Q: The target is an archaeal SUI1 domain-containing protein: MSKPKNGQAHKMDRPAKEADELDLADTLKHLDRESAHFVVRLETHHSGRLVTVIQPHDLIKDSVDLPRLAHKLKERLGTSGDVENGRIILHGDHRDQVGNELARLGVTAESVEII

The starting minibinder is: PEIRPFEHNGRRYTLEIHPRRRGNGSPAAHVELRDEDGELLPPPFAAFRSASVPFERLLERAKRAIDALEALEAAQ

The two are predicted to dock like this:
């Protein structure tokens, strides 16, 4: 005994199933696109001093030249720092400035999340 | 985080709203959706980011996500 199947048997009446499927695909794509490309947060170094951590999203991590980016940020912010475990570590609290510096390098404000 | 209960399609849910900032300092939110048992909805319906922070806008997006989840489940 078969039960009615939504959408497949009735595609010709209206494209509701295809429209629902397209809406789902657009919704899923939209949710994915809202992931931040960079997350900036404050952490405490084991020495007790504050550091600003810049974490690229895993999906773009291999596409970003982190040592070059870190070099530019250190110069612009007048601070020291390093690249460690796929993250940029800057000495001090630079959360108020890093977003502007990333924007100068072409990283839109929308793709940066500051915690 | 701000925790806001709501009802949709006869079921209870919770928005968990975490304040965030964008790179230019403007406000944003990271929102997690939980069912009445406190469990996150299945990915990709469990969470979203929004540059629009008023609760009514977040709620509207949450309801759209729930509708999409229900439609997906009905199609299986």

A: All structures and binding outcomes here are computational predictions, with no measurements behind them.

Q: Round 1 makes P1M and P44F in the binder's loops. P1 has no steady target contact, and P44 rests against target L28. What happens?

A: The predicted effect is negative, so the starting design remains the current lead. No reliable pose emerges. Losing proline's rigidity may unsettle a loop, but neither mutation is tested alone.

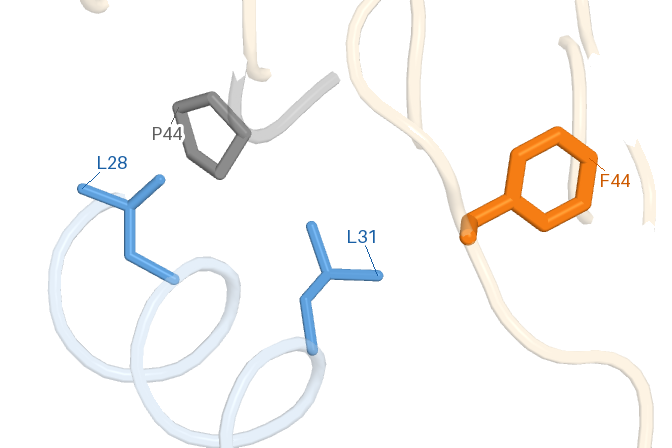
P44F is overlaid on the earlier pose near target L28 and L31, with the old side chain gray, the new one orange and target residues blue. Dashes in these pictures mark polar contacts in a single prediction; some don't hold up in repeat predictions, and the text doesn't count them.

Q: Round 2 tries R22F in strand 2, where the arginine hydrogen-bonds to the backbone of target E110.

A: The predicted effect is positive, making this the current lead. F22 lies against E110, suggesting that a broad ring suits this spot. Binder P44 and L72 lose their contacts with target L28 and L24, and binder R49 loses its hydrogen bond to target E34.

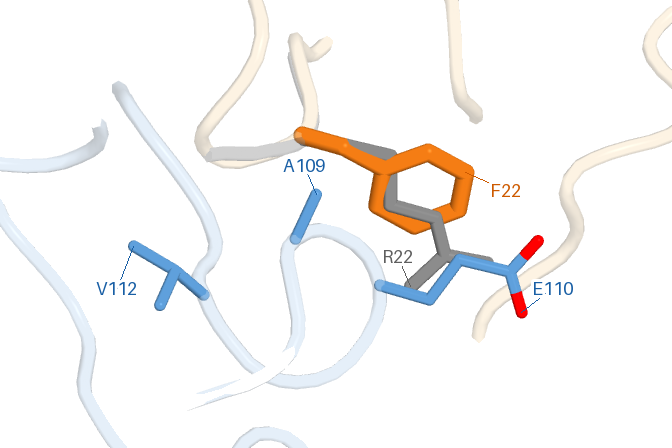
R22F is shown beside target A109, E110 and V112.

Q: What about round 3, A46L, at a loop position with no steady target contact?

A: It has a large negative predicted effect. The binder cannot be placed with confidence, and the contacts do not explain why.

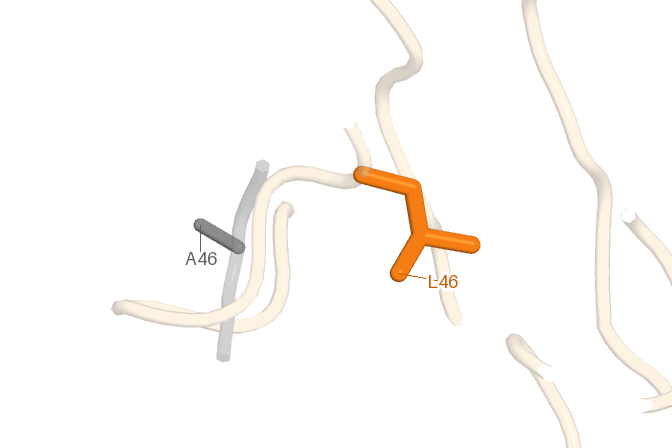
A46L is overlaid on the earlier pose, with no target residue nearby.

Q: Round 4 combines F22L, R49F and A51N. F22 touches target E110, while loop residue A51 has no steady partner. R49, in strand 4, touches target S35 and A36, hydrogen-bonds to E110's backbone and forms a salt bridge with E113.

A: The predicted effect is strongly negative, with no dependable pose. Phenylalanine cannot replace R49's polar interactions, though the other mutations may contribute.

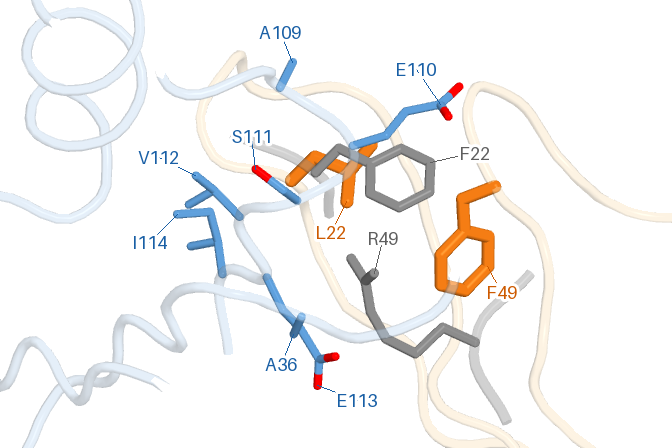
R49F and F22L are overlaid on the earlier pose near target A36, E110 and E113.

Q: Round 5 makes R20N, R49M and R61M. R20, in strand 2, lies against target E113 and I115. Both it and R49 form salt bridges with E113, while R61 in the helix pairs with target E34.

A: Here the predicted effect is large and negative, and the binding mode is uncertain. Removing positive charges that face acidic residues is a plausible cause, but their individual shares are unknown.

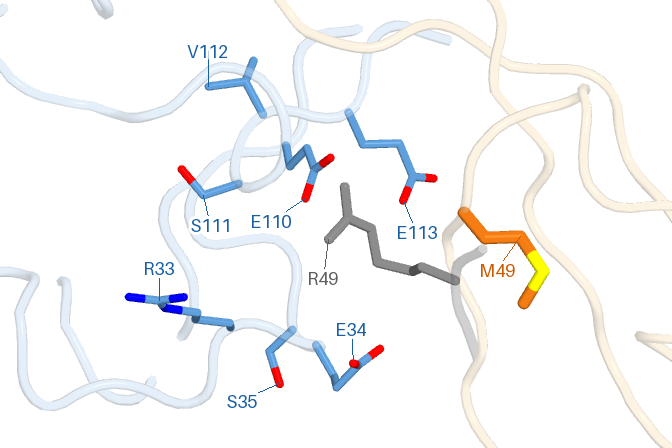
R49M is overlaid on the earlier pose near target E34, E110 and E113.

Q: Round 6 pairs G23L with R49Q, changing that same partner of target E113. G23, in a loop, makes backbone hydrogen bonds with target A109 and V112.

A: The pair has a strongly negative predicted effect and yields no trustworthy pose. Leucine may crowd the close backbone approach, and glutamine lacks arginine's charge.

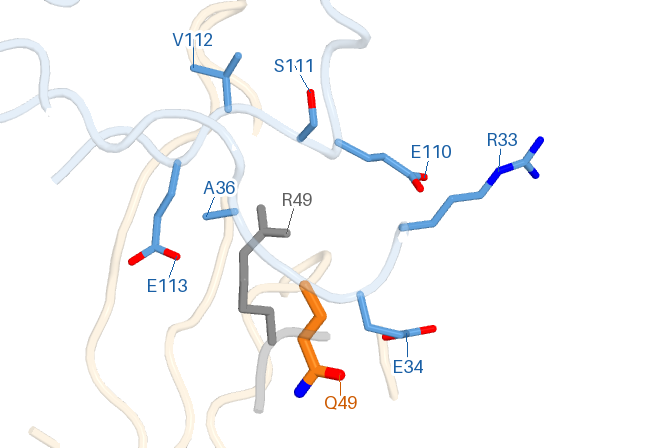
R49Q is overlaid on the earlier pose near target A36, E110 and E113.

Q: Round 7 is R49N alone, replacing the arginine that reaches target S35, A36, E110 and E113.

A: The predicted effect is sharply negative, without a convincing pose. This isolates R49 as important in the current lead, probably because of its reach and charge, both of which asparagine lacks.

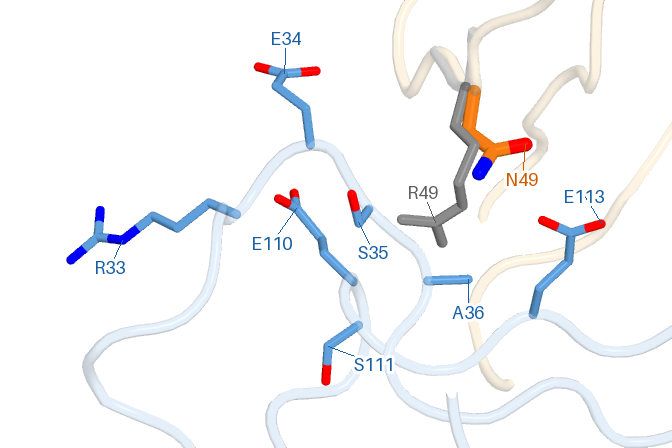
R49N is overlaid on the earlier pose near target S35, A36, E110 and E113.

Q: Round 8 tries R21F in strand 2. R21 rests against target I114, and their backbones share a hydrogen bond.

A: A large negative effect is predicted, and placement is unreliable. Phenylalanine could make the same backbone bond, so the side chain seems to matter. R21's salt bridge to target D96 in the starting design offers a possible reason.

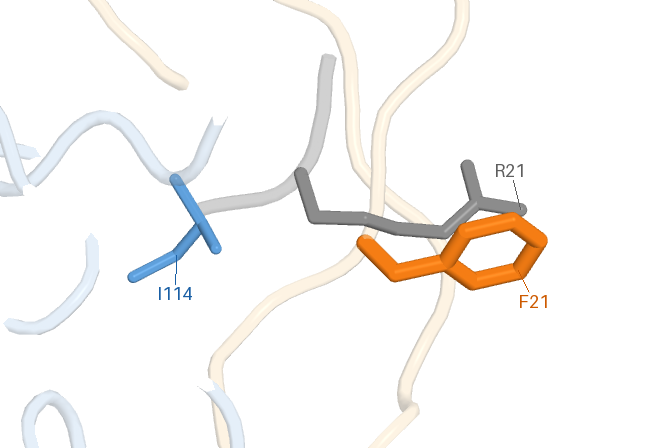
R21F is shown beside target I114.

Q: Round 9 brings H30R and F45K. H30, in strand 3, only grazes target E113, and loop residue F45 has no steady contact by now.

A: The predicted effect is strongly positive, and both mutations enter the current lead. R30 forms a salt bridge with target E113, while K45 has no steady partner. The pose shifts: binder F48 settles against target A36, V112 and E113, and binder R49 leaves S35, A36 and the E110 backbone. The new charge pair and aromatic packing probably help, although neither mutation can be credited alone.

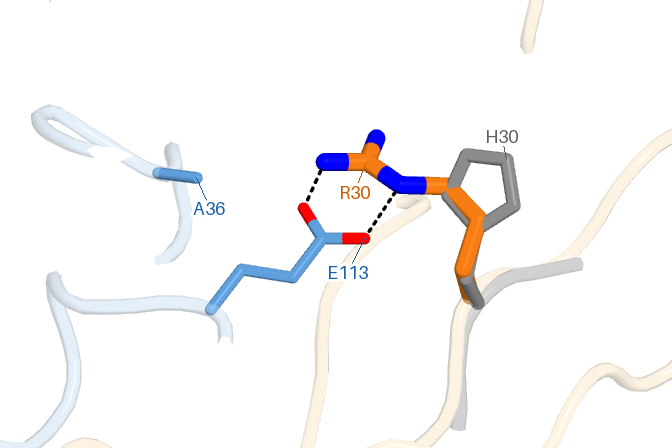
H30R is shown with target A36 and E113.

Q: Round 10 combines A46L and F55Y. A46 now touches target E34, while F55, in the helix, has no steady contact.

A: The predicted effect is roughly neutral, so the current lead stays. L46 makes a backbone hydrogen bond to E34, and Y55 gains no partner. The shifted pose may accommodate leucine better than the pose in round 3 does.

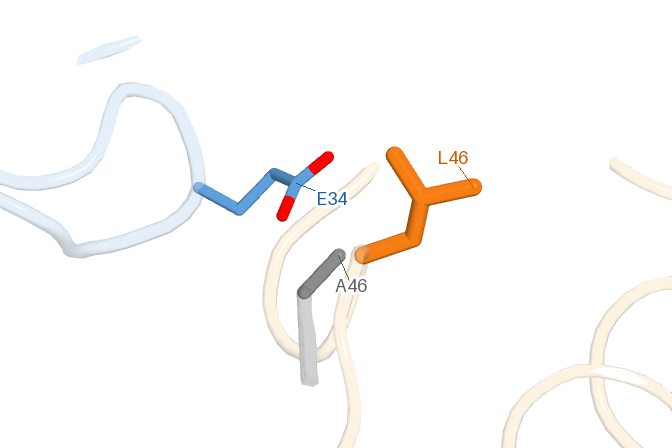
A46L is shown beside target E34.

Q: In round 11, A46L, next to target E34, comes with K63R at a helix position without steady target contact.

A: The prediction is essentially unchanged. L46 touches E34 as alanine does, and R63 stays off the interface, so little seems to be added.

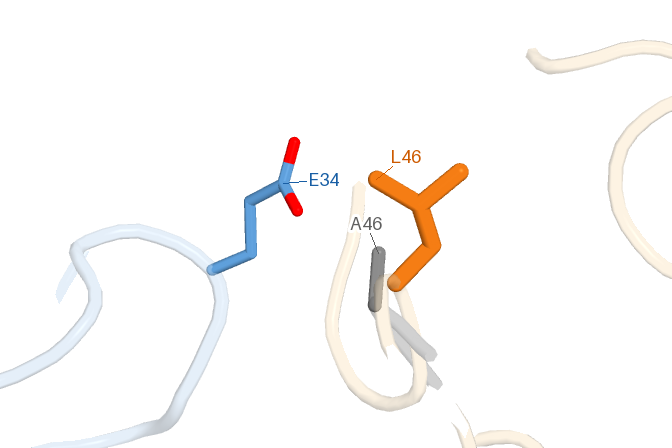
A46L appears with target E34.

Q: Round 12 makes G23N and F48L. G23 bonds to the backbones of target A109 and V112, and F48, in strand 4, sits against target A36, V112 and E113.

A: Their predicted effect is strongly negative, leaving no reliable pose. Asparagine may disturb the backbone pairing, leucine may cover less surface than the ring, or both.

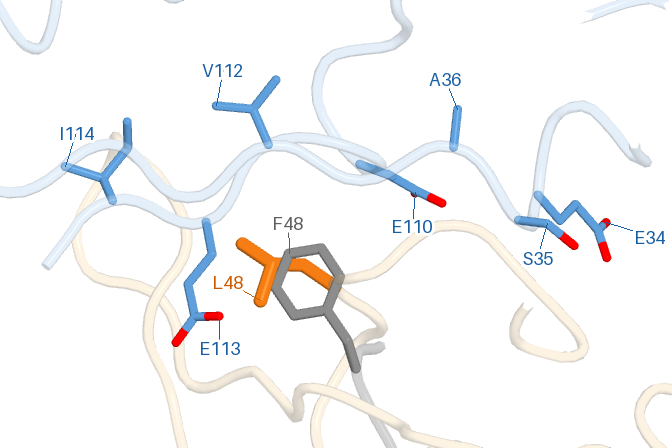
F48L is shown near target A36, V112 and E113.

Q: Round 13 tries R20W and A46R. R20 pairs with target E113 and touches I115, while A46 touches target E34.

A: The predicted effect is large and negative, with the pose unresolved. Tryptophan adds bulk and cannot keep the salt bridge, which may explain it, although R46 could also fit poorly.

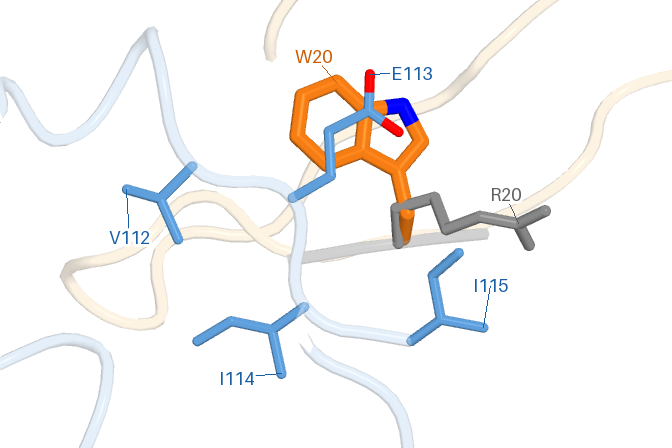
R20W is shown near target E113 and I115.

Q: What does F55Y do alone in round 14, given that F55 has no steady target contact?

A: Its predicted effect is about neutral. Y55 also lacks a partner, so the added hydroxyl presumably has little to offer.

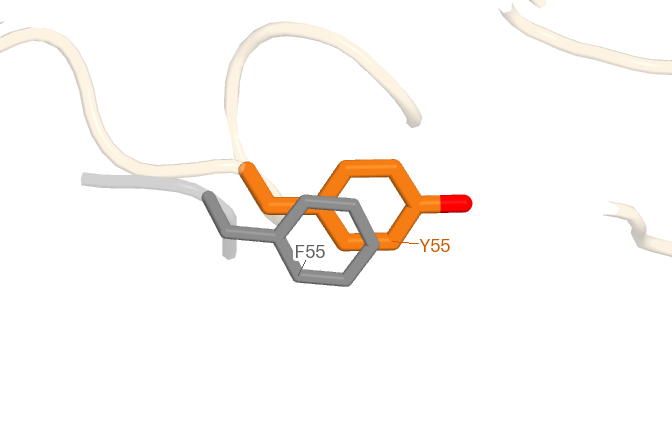
F55Y is shown with no target residue close by.

Q: Round 15 pairs F22A with F48L. F22 lies against target A109 and E110, and F48 against target A36, V112 and E113.

A: Together they have a strongly negative predicted effect. A22 merely brushes target A109, V112 and I114, and L48 keeps only E113. The smaller side chains appear unable to replace the rings' packing.

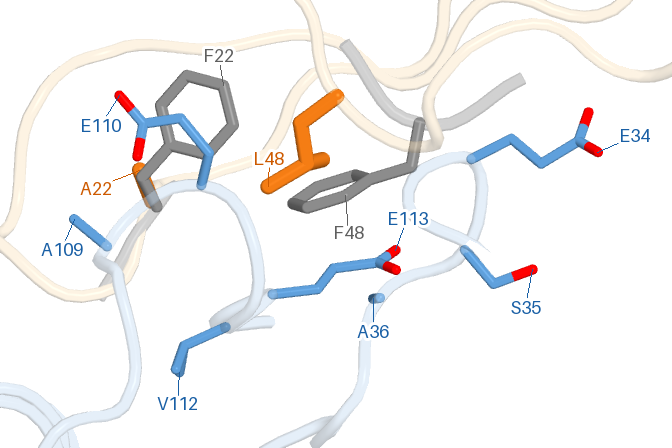
F48L and F22A are shown near target A36, A109, E110, V112 and E113.

Q: Round 16 is G23F by itself, at the glycine bonded to target A109 and V112.

A: The predicted effect is heavily negative, and no credible pose is found. Along with the leucine and asparagine variants, this suggests that the backbone pairing needs glycine's small size or unusual flexibility.

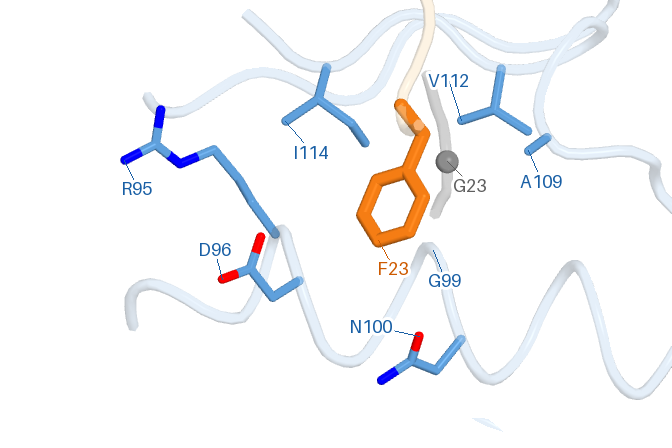
G23F is shown near target G99, N100, A109 and V112.

Q: Round 17 combines A29V, L33I and A46L. A29 and L33, in strand 3, have no steady target contacts, and A46 touches target E34.

A: A positive effect is predicted, and all three join the current lead. V29 and I33 remain off the interface, while L46 touches E34. Valine and isoleucine favor strands and might steady the fold, but the contacts do not explain the gain, and no mutation is isolated.

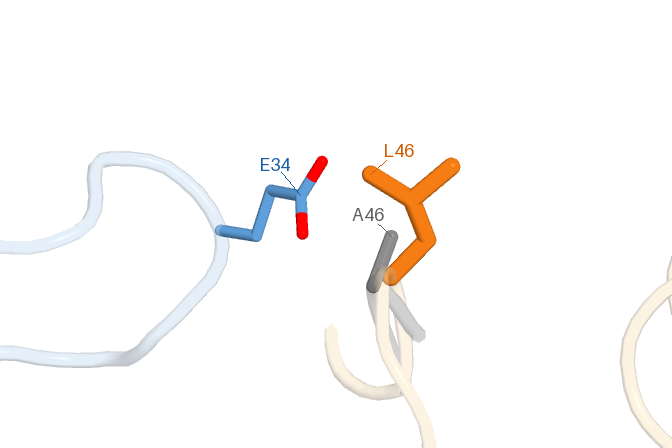
A46L is shown next to target E34.

Q: Round 18 makes F22S and K45F. F22 covers target A109 and E110, and K45 now rests against target E34.

A: The predicted effect is strongly negative. S22 only skims target A109, E110, V112 and I114, and binder F45 and L46 both lack the E34 contact. Binder F48 gains contact with target E110, and binder R61 forms a salt bridge with E34, but these apparently cannot offset the lost packing.

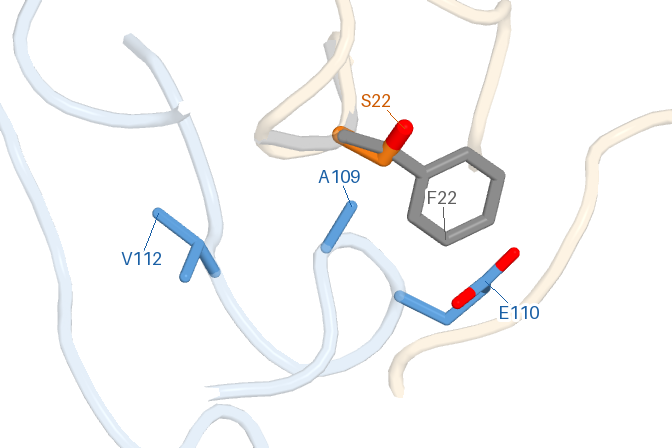
F22S is shown with target A109, E110 and V112.

Q: Round 19 tries F22Q and F48Y, changing the ring on target A109 and E110 and the ring on target A36, V112 and E113.

A: This gives a large negative predicted effect. Q22 retains only E110, and Y48 just grazes target E34. Tyrosine's hydroxyl may not fit where phenylalanine sits, though losing the ring at 22 could matter as much.

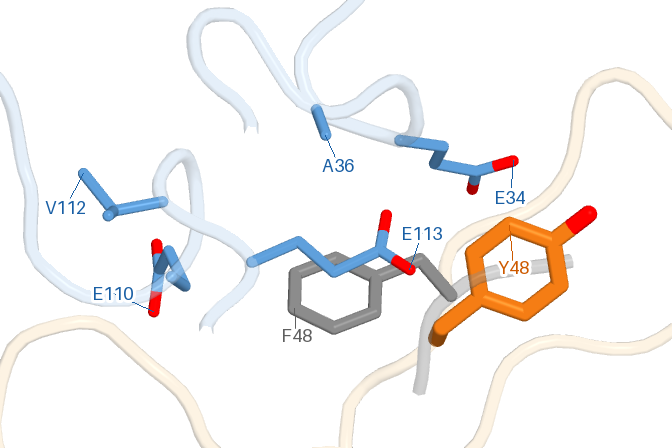
F48Y is shown near target E34, A36, V112 and E113.

Q: Which design comes out best overall?

A: The round 17 design carries R22F, A29V, H30R, L33I, F45K and A46L. Their combined predicted effect is strongly positive relative to the start, and the interface is modelled with confidence.

Its sequence is: PEIRPFEHNGRRYTLEIHPRRFGNGSPAVRVEIRDEDGELLPPPKLAFRSASVPFERLLERAKRAIDALEALEAAQ

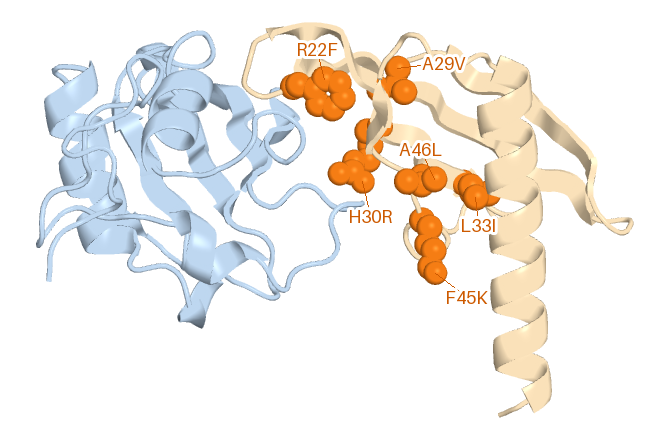
The whole final complex shows the target in pale blue and the binder in pale orange, with side chains that differ from the start as orange spheres.

Q: What does this target want from a binder?

A: The predictions favor backbone pairing, from binder R21 to target I114 and from binder G23 to target A109 and V112, with glycine kept at 23. Binder N24 adds packing against A109.

They also favor long, positive side chains facing acidic residues. Binder R20 and R30 form salt bridges with target E113, and binder R21 pairs with target D96 despite the nearby positive charge of target R95. Binder R49 matters before the pose shifts, but is not among the final design's steady contacts.

Phenylalanine is favored at binder 22, against target A109 and E110, and at binder 48, against target A36, V112 and E113, although 48 is only changed alongside other positions. Binder K45 and L46 rest against target E34, but leucine at 46 is tolerated only after the shift, so its value seems to depend on the pose.

The predictions argue against adding a side chain at 23, swapping the arginines at 20 or 21 for uncharged residues, and making 22 or 48 smaller or more polar.